The target is the ISXO2-like transposase domain-containing protein from Prevotella amnii.

Target sequence: MIYYYYQNPNSITHKDIIDNKLIKSRFIYSINTYANAVKRVEGHIKYEAWALWKLYRCMFSVRYYAKGTKFENLVEIIIKQVHNKYWKKVKKNNNLSLTQKSFMYFFMSFPQFYKILLFIH

Starting nanobody, numbered sequentially along the chain: EVKLVESGGGLVQPGGSLRLSCAASGSVSKFYFIGWYRQTPGKQRDLVADILSSGDTDYGDSVKGRFTISRDNTKNTVYLQMNSLKPEDTAVYYCYGFYSIDDIYWGQGTQVTVSS

Predicted complex (target, then binder):
């Protein structure tokens, strides 16, 4: 991994190392996991905020790793569906900061900047 | 709600063939992914094969070239044709479907045993 990275700097995305199984099992299925977490904590505003933030952060990662793969189009469909389902809850949740909500909005509005959001913790 | 029901498992000699079927109570073309995982005792479930909603297929490395996944949208059924079976293919085979972001379904599993 590190050796391949140093020999191929323009292919530094983890996508060249991460196979389709990993994209499905660790990233795409994780979207389902966090969406279910949002449902389980509904009505608990603080835990709901944490779960919504984690859900969107998961989508940041999945978009990044799916770019240029056979999953790219499906991932964009999933992200749109999740956003449409949960954005109203995001807007209503006062335990999500304005900064967090702005990043979530930016993520949906400007998918071409997908690499920038990987560094948000 | 969607149900997934597997059939076609059994005992087969090495080099033989089996065809698994997974009947879905909903449209198989609407799943993000639908296909098959397998599990041996004490191990994680491994991808065998699946079909994306686009129609693209994916296979586990150990079955590529020997197994073929297909779907019949009119019968809402996914098939796994397993050729050149080996003892290491012995496992419980689960149909699975990622139908929507909230809806992952698993079948009950069907045993495939390849014994010399």
């Amino acid at each position: 991994m590190i050796y391949y990275y140093y020999q191929n700097p323009n292919s530094i995305t983890h996508k060249d190392i991460i196979d389709n199984k990993l994209i499905k099992s660790r990233f795409i299925y994780s979207i389902n996991t966090y969406a279910n977490a949002v449902k389980r904590v509904e009505g608990h505003i603080k835990y709901e905020a944490w779960a919504l933030w984690k859900l969107y952060r998961c989508m940041f990662s999945v978009r990044y790793y799916a770019k240029g793969t056979k999953f790219e189009n499906l991932v964009e469909i999933i992200i749109k569906q999740v956003h449409n389902k949960y954005w109203k809850k995001v807007k209503k949740n006062n335990n999500l900061s304005l900064t967090q909500k702005s990043f979530m909005y930016f993520f949906m509005s400007f998918p071409q900047f997908y690499k920038i959001l990987l560094f948000i913790h | 709600e969607v149900k997934l029901v597997e059939s076609g498992g059994g005992l087969v000699q090495p080099g033989g063939s089996l065809r698994l079927s997974c009947a879905a109570s909903g449209s198989v073309s609407k799943f993000y992914f639908i296909g098959w995982y397998r599990q041996t005792p004490g191990k994680q479930r491994d991808l065998v094969a699946d079909i994306l909603s686009s129609g693209d297929t994916d296979y586990g490395d150990s079955v590529k070239g020997r197994f073929t996944i297909s779907r019949d949208n009119t019968k809402n059924t996914v098939y796994l044709q397993m050729n050149s079976l080996k003892p290491e293919d012995t496992a419980v085979y689960y149909c699975y479907g990622f139908y929507s972001i909230d809806d992952i379904y698993w079948g009950q599993g069907t045993q495939v045993t390849v014994s010399s």

All structures and binding changes here are a model's predictions for each variant, not measurements.

## Mutant 1: D58Q, Y96V, I101W

With D58Q, Y96V and I101W, the nanobody is predicted to bind far more poorly than the starting design, which serves as the reference until a mutant improves on it. In the reference, binder Asp58 in CDR2 forms salt bridges with target Lys24 and Lys70. In CDR3, Tyr96 rests on target Tyr29, and Ile101 on target Ile31 and Val82. The mutant cannot be placed reliably, so the damage cannot be traced to one substitution.

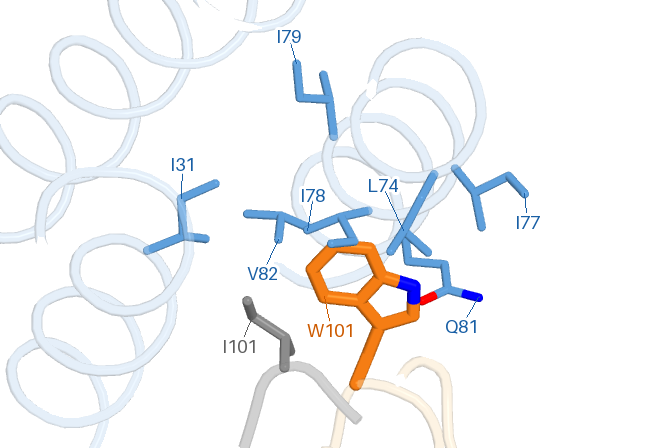
I101W overlaid on the reference pose near target Ile31 and Val82, with the old side chain gray, the new one orange and target residues blue. In every panel, a dashed line is a polar contact in that particular model; a bond that most other predictions lack is treated as absent in the text.

## Mutant 2: F33Y, I101F, I104Q

If F33Y, I101F and I104Q are introduced, binding is expected to suffer. Binder Phe33 in CDR1 normally lies against target Lys24, Ile28, Phe71 and Leu74, while Ile104 in CDR3 meets target Tyr29 and Asn32. Adding polar groups to these packing side chains may be costly, but the mutant's pose is uncertain and the substitutions cannot be judged separately.

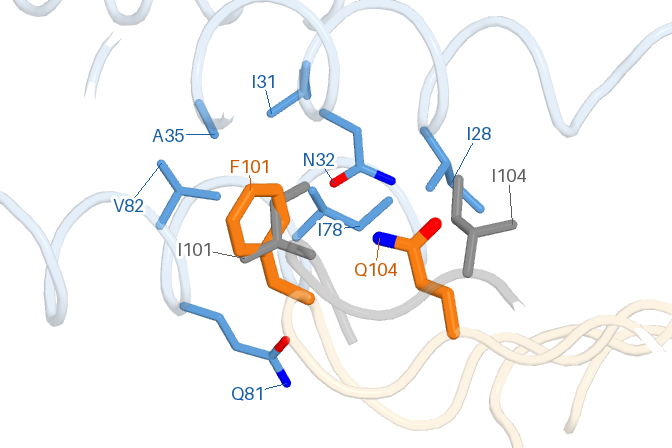
I101F and I104Q, with target Ile28, Asn32 and Val82.

## Mutant 3: F98I

The F98I substitution compromises predicted affinity. In the reference, this CDR3 ring lies against target Ile28, Tyr29 and Asn32; with isoleucine, no dependable pose emerges. Both side chains are hydrophobic, which suggests that this stretch of target helix needs the breadth of an aromatic ring.

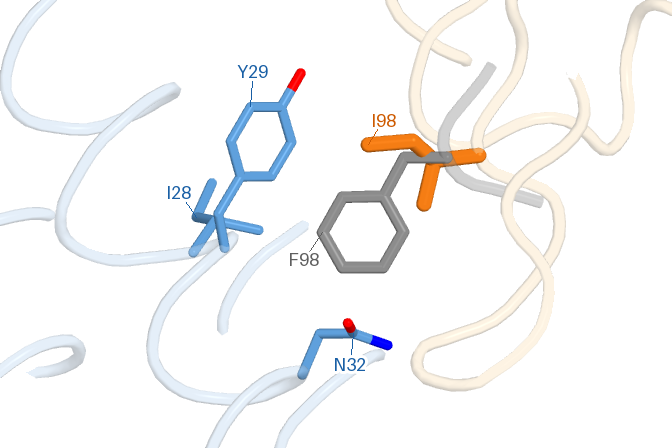
F98I beside target Ile28, Tyr29 and Asn32.

## Mutant 4: L52M

The model says L52M greatly strengthens the interface. Binder Leu52 in CDR2 contacts target Phe71, and methionine keeps that contact while also reaching target Leu74. Its longer, unbranched chain probably fits this hydrophobic patch more closely. The mutant becomes the reference.

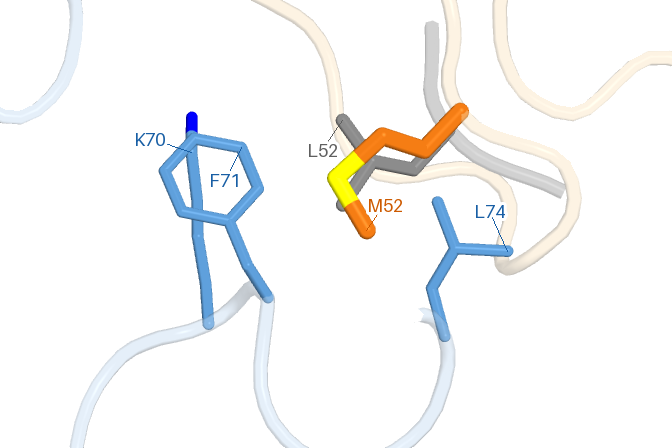
L52M beside target Lys70, Phe71 and Leu74.

## Mutant 5: Y32H

Y32H gives a much poorer predicted binder than the reference. Like the tyrosine it replaces in CDR1, histidine touches target Leu74 and Ile78 and hydrogen-bonds to target Gln81. Binder Asp102 even gains a hydrogen bond to target Tyr86, so the contacts do not explain the drop. A smaller, more polar ring may simply cover the nonpolar surface less well.

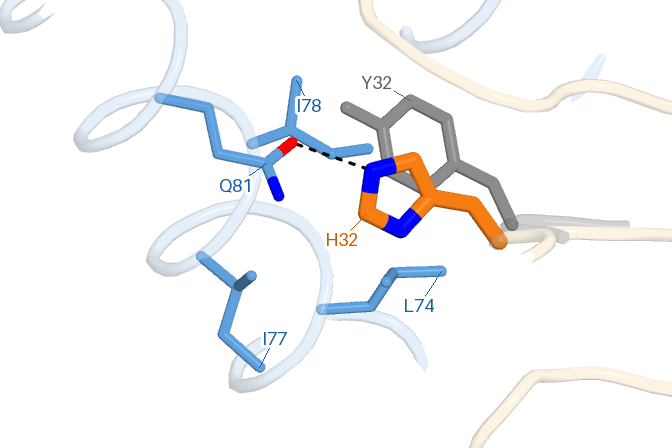
Y32H with target Leu74, Ile78 and Gln81.

## Mutant 6: F33W, I101Y, I104G

Introducing F33W, I101Y and I104G is predicted to impair binding severely. Binder Trp33 lacks the phenylalanine's contacts with target Tyr29 and Phe71, and Gly104 has no side chain to lay against target Asn32. The hydrogen bond from binder Tyr96 to target Tyr29 also goes, as does the salt bridge from binder Asp102 to target Lys85. Binder Tyr101 adds packing against target Ala35 and Gln81, apparently without making up the difference.

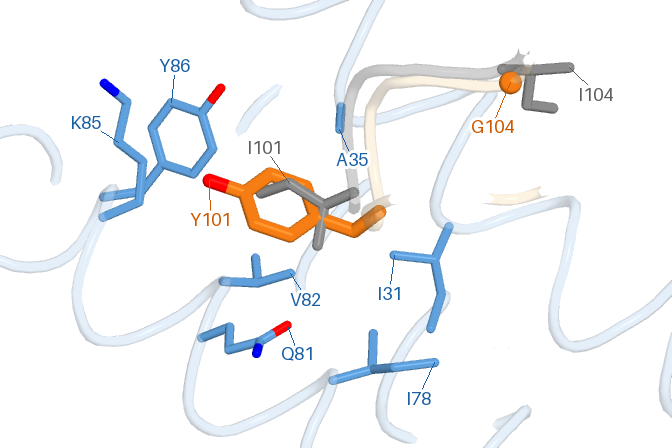
I101Y and I104G, with target Ala35, Gln81, Val82 and Lys85.

## Mutant 7: Y32F, I101F, D102E

Together, Y32F, I101F and D102E boost computed affinity, and all are carried into the new reference. Binder Phe32 stays on target Leu74 and Ile78 but gives up the hydrogen bond to Gln81. Binder Phe101 keeps the isoleucine's contacts with target Val82 and Lys85 and extends to Ala35, Gln81 and Tyr86. The longer Glu102 retains the salt bridge to target Lys85, loses the one to Lys39 and hydrogen-bonds to Tyr86.

Fuller packing by CDR3 is a plausible cause, although no substitution is isolated. I101F also appears in the unsuccessful mutant 2, so a losing combination need not rule out each of its parts.

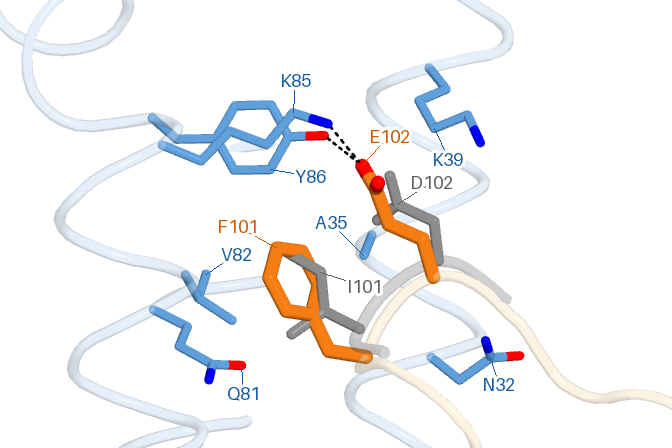
I101F and D102E among target Ala35, Lys39, Lys85 and Tyr86.

## Mutant 8: D56N, F101Y, D103V

According to the model, D56N, F101Y and D103V weaken the interface sharply. Binder Asn56 in CDR2 loses the aspartate's contact with target Lys70. Binder Tyr101 keeps target Gln81 and Val82 but loses Ala35, Lys85, Tyr86 and the backbone hydrogen bond to Asn32, perhaps because its hydroxyl is hard to accommodate. A new bond from the backbone of binder Val103 to target Asn32 does not rescue the combination.

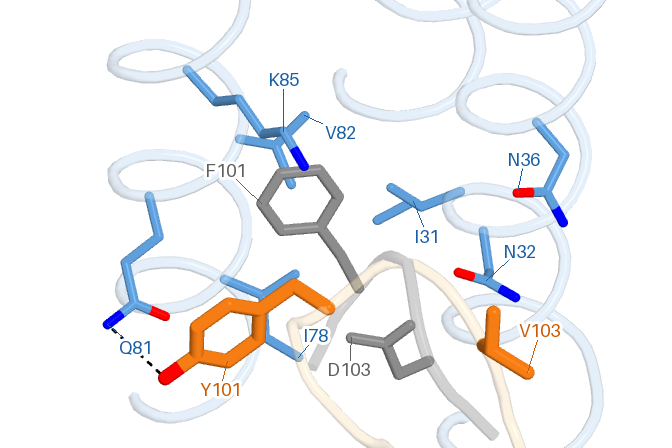
F101Y and D103V near target Asn32, Gln81 and Val82.

## Mutant 9: F101I, E102D, D103R

A binder carrying F101I, E102D and D103R is expected to be poorer than the reference. Binder Ile101 shifts toward target Ile31 and Ile78 and away from Lys85 and Tyr86, while Asp102 pairs with target Lys39 instead of Lys85. Binder Arg103 finds no lasting partner, and its positive charge may be unwelcome near these lysines.

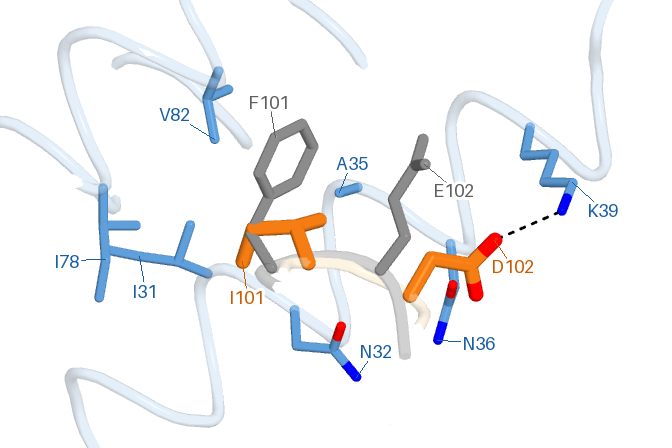
F101I and E102D with target Ile31, Lys39, Ile78 and Val82.

## Mutant 10: F32N, Y96L, E102K

If F32N, Y96L and E102K are introduced, the prediction is a large loss of binding, with no trustworthy pose. The binder gives up the ring that covers target Leu74 and Ile78 and the hydroxyl that bonds to target Tyr29. It also reverses the charge facing target Lys85, plausibly turning attraction into repulsion.

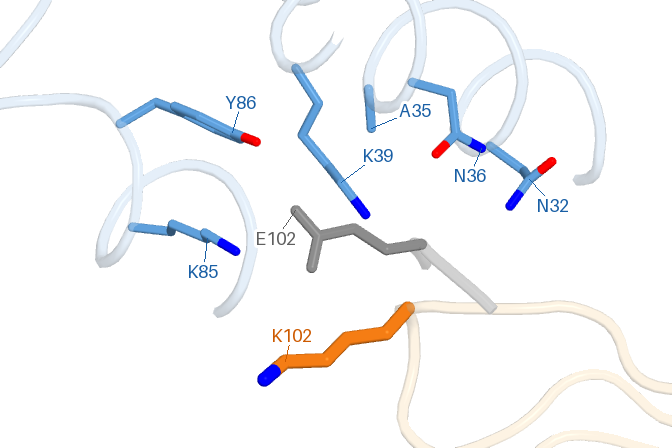
E102K overlaid on the reference pose, near target Lys39, Lys85 and Tyr86.

## Mutant 11: M52V, D58Q, F98S

M52V, D58Q and F98S heavily compromise modelled affinity, and the nanobody docks differently. Binder Val52 leaves target Lys70, Phe71 and Leu74 and only grazes Arg26 and Ser30. Binder Gln58 rests on target Tyr29 without the aspartate's salt bridges, and Ser98 makes no stable contact. Removing both hydrophobic bulk and charge probably leaves too little to hold the original orientation.

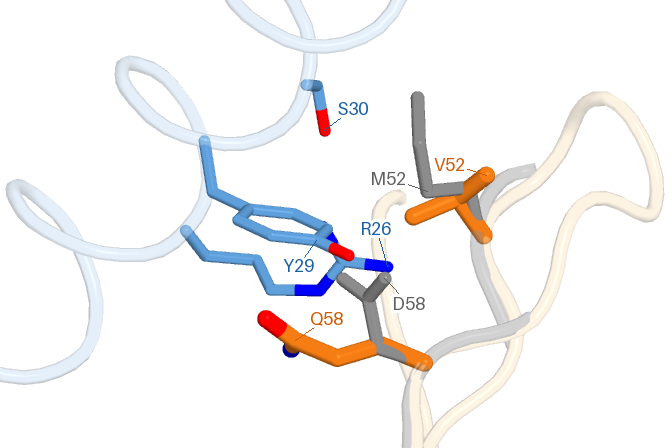
D58Q and M52V near target Arg26, Tyr29 and Ser30, with the reference binder overlaid on the mutant's pose.

## Mutant 12: F32D, F33I, D58L

The model finds that F32D, F33I and D58L weaken the interface greatly, and it settles on no clear pose. Judging from the reference, binder Asp32 would bring a charge against target Leu74 and Ile78, and Ile33 would offer no ring to target Phe71. Binder Leu58 cannot form salt bridges with target Lys24 and Lys70. Any of these could contribute.

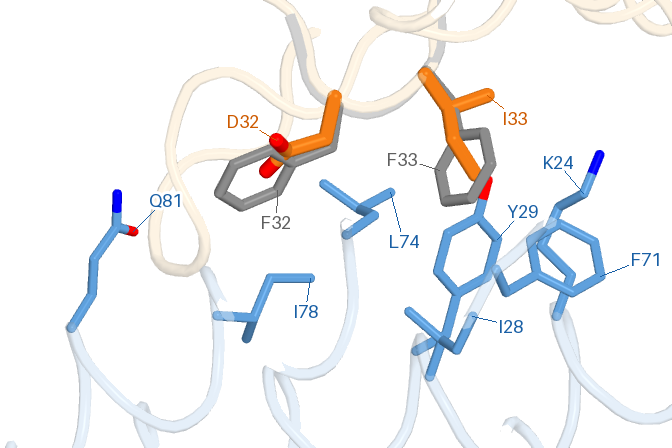
F33I and F32D overlaid on the reference pose, with target Phe71, Leu74 and Ile78.

## Mutant 13: Y96W, E102P, D103N

With Y96W, E102P and D103N in CDR3, predicted binding falls far below the reference, and the placement is unreliable. Proline lacks both the charge that pairs binder Glu102 with target Lys85 and a backbone NH, so it may disturb the loop's bonding to target Asn32. Tryptophan might also crowd target Tyr29, where binder Tyr96 makes a hydrogen bond.

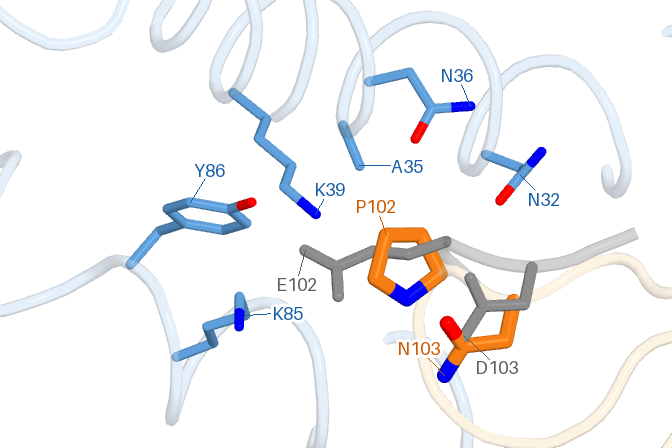
E102P and D103N with target Asn32, Lys39 and Lys85.

## Mutant 14: S53L, Y96N, F98W

Introducing S53L, Y96N and F98W is expected to improve binding, and this mutant becomes the reference. Binder Leu53 in CDR2 settles against target Leu74, which serine only brushes. Binder Trp98 keeps target Tyr29 and Asn32 and adds Ile28 and Ile78, while Asn96 gives up the tyrosine's hydrogen bond to target Tyr29. Elsewhere, binder Phe32 gains contact with target Gln81, and Phe33 loses target Ile28. A benefit from the larger ring at 98 would fit mutant 3, but the credit belongs to the combination.

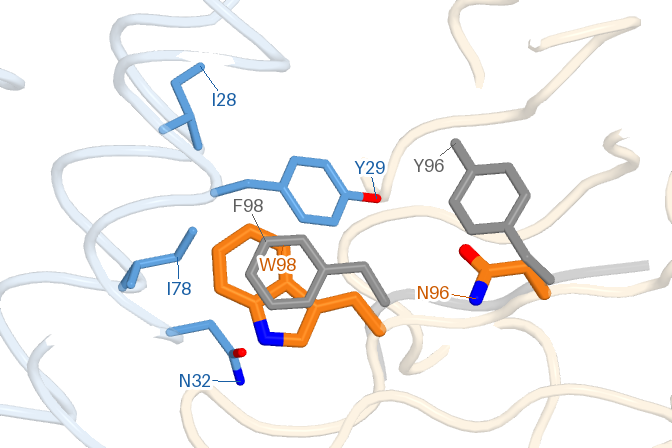
F98W and Y96N beside target Ile28, Tyr29, Asn32 and Ile78.

## Mutant 15: M52L, W98F, F101I

The reversions M52L, W98F and F101I cut predicted affinity steeply. Binder Leu52 no longer reaches target Leu74, Phe98 loses target Ile78, and Ile101 loses target Ala35, Lys85 and Tyr86. Each position remains hydrophobic, which suggests that reach and shape matter as well.

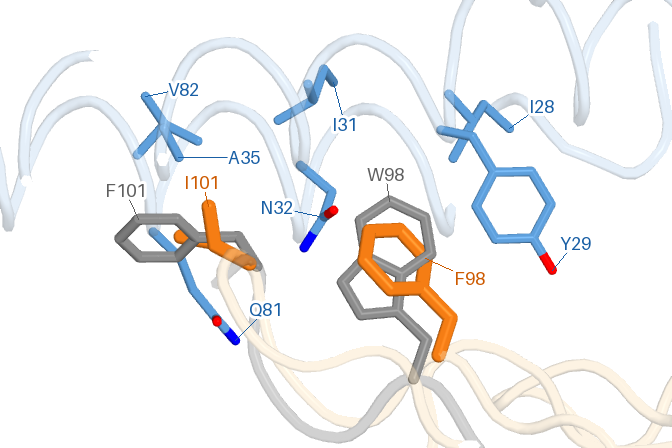
F101I and W98F with target Ile28, Tyr29, Ala35 and Val82.

## Mutant 16: F32L, L53M, T57S

In the model, F32L, L53M and T57S weaken the interface. Binder Leu32 holds target Leu74 and Ile78 but not Gln81, and Met53 only skims target Leu74 and Ile77. Binder residue 57 stays at the fringe of target Lys70, while Glu102 loses hydrogen bonds to target Asn36 and Tyr86. The looser packing and lost bonds may both contribute.

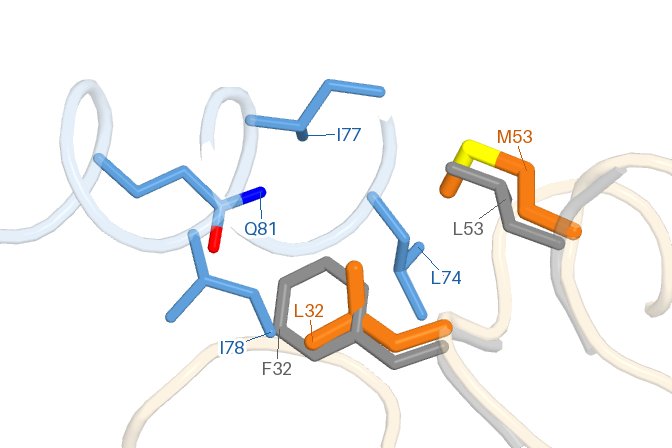
F32L and L53M near target Leu74, Ile77, Ile78 and Gln81.

## Mutant 17: D50E

D50E in CDR2 yields a poorer predicted binder than the reference. Glutamate preserves the salt bridge to target Lys24 and adds packing against it. However, binder Asp58 loses its own bridge to that lysine, and Trp98 loses target Ile78. The charge is unchanged, so the extra length probably upsets the way the acids share the lysine.

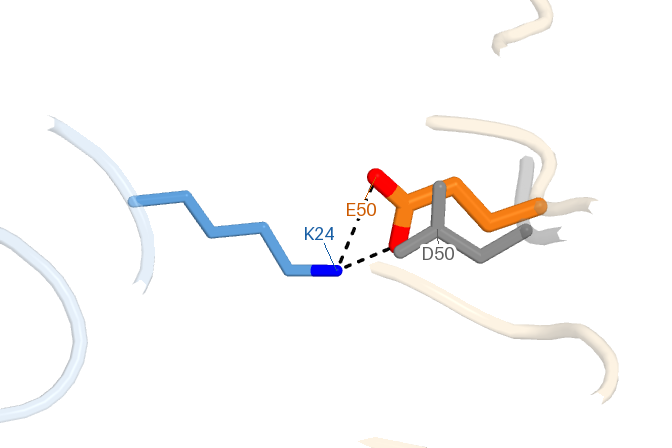
D50E beside target Lys24.

## Mutant 18: F33I, T57Y, D103A

If F33I, T57Y and D103A are introduced, computed binding declines. Binder Ile33 lacks the ring's contact with target Phe71, and both Phe32 and Leu53 come away from target Leu74. Binder Tyr57 gains a backbone hydrogen bond to target Lys70, Ser54 meets target Asn73 and Leu74, and residue 103 remains marginal. The disrupted hydrophobic cluster seems to outweigh the gains.

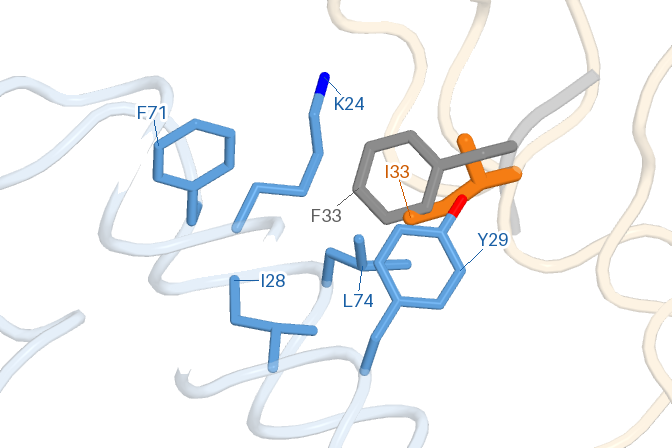
F33I among target Lys24, Tyr29, Phe71 and Leu74.

## Mutant 19: F32W, D50F, E102R

F32W, D50F and E102R severely compromise predicted affinity, leaving no convincing pose. Binder Phe50 cannot replace the salt bridge to target Lys24, and Arg102 would face target Lys85 with a like charge. Those changes obscure whether tryptophan could fit where binder Phe32 meets target Leu74, Ile78 and Gln81.

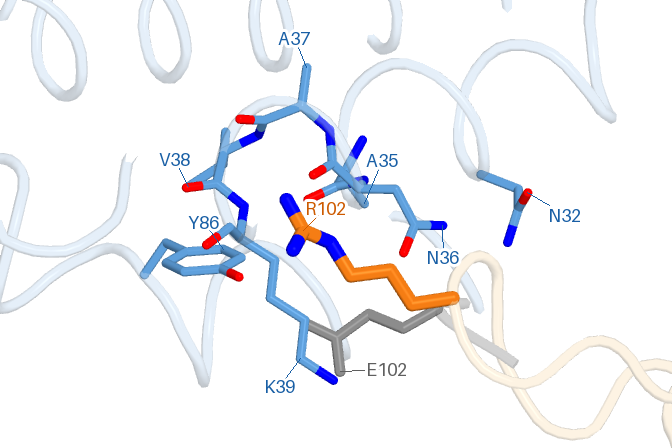
E102R overlaid on the reference pose, near target Asn36, Lys39 and Tyr86.

## The resulting design

Mutant 14 is the best design overall and is predicted to bind far better than the start, with a confidently modelled interface. It carries Y32F, L52M, S53L, Y96N, F98W, I101F and D102E.

Final sequence: EVKLVESGGGLVQPGGSLRLSCAASGSVSKFFFIGWYRQTPGKQRDLVADIMLSGDTDYGDSVKGRFTISRDNTKNTVYLQMNSLKPEDTAVYYCNGWYSFEDIYWGQGTQVTVSS

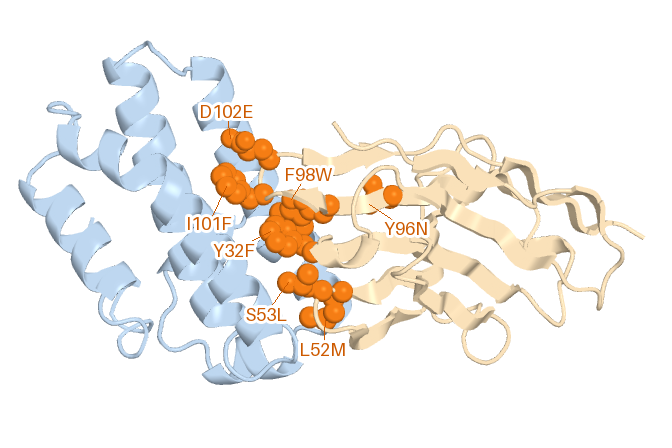
The whole final complex, with the target pale blue, the binder pale orange and side chains that differ from the start as orange spheres.

## What the target favors

The predictions favor close hydrophobic coverage of target Phe71, Leu74 and Ile78, supplied by binder Phe32, Phe33, Met52 and Leu53. Of all the retained substitutions, only L52M shows its benefit in isolation. In CDR3 they favor large aromatics that span the target's helices: Trp98 from target Tyr29 to Ile78, and Phe101 from target Ala35 to Val82 and Tyr86. Binder Ile104 adds packing, and the backbone at 101 and 102 hydrogen-bonds to target Asn32.

Around this core, the favored design meets lysines with acids. Binder Asp50 and Asp58 share target Lys24, Asp58 also reaches target Lys70, framework Asp61 pairs with target Lys21, and Glu102 with target Lys85. The hydrogen bonds of the binder's original Tyr32 and Tyr96 appear dispensable.

Single substitutions argue against histidine at binder position 32, glutamate at 50 and isoleucine at 98. With less certainty, because the evidence comes from combinations, the predictions also disfavor replacing Phe33, putting tyrosine at 101, removing the acid at 50 or 58, and placing a positive charge or proline at 102.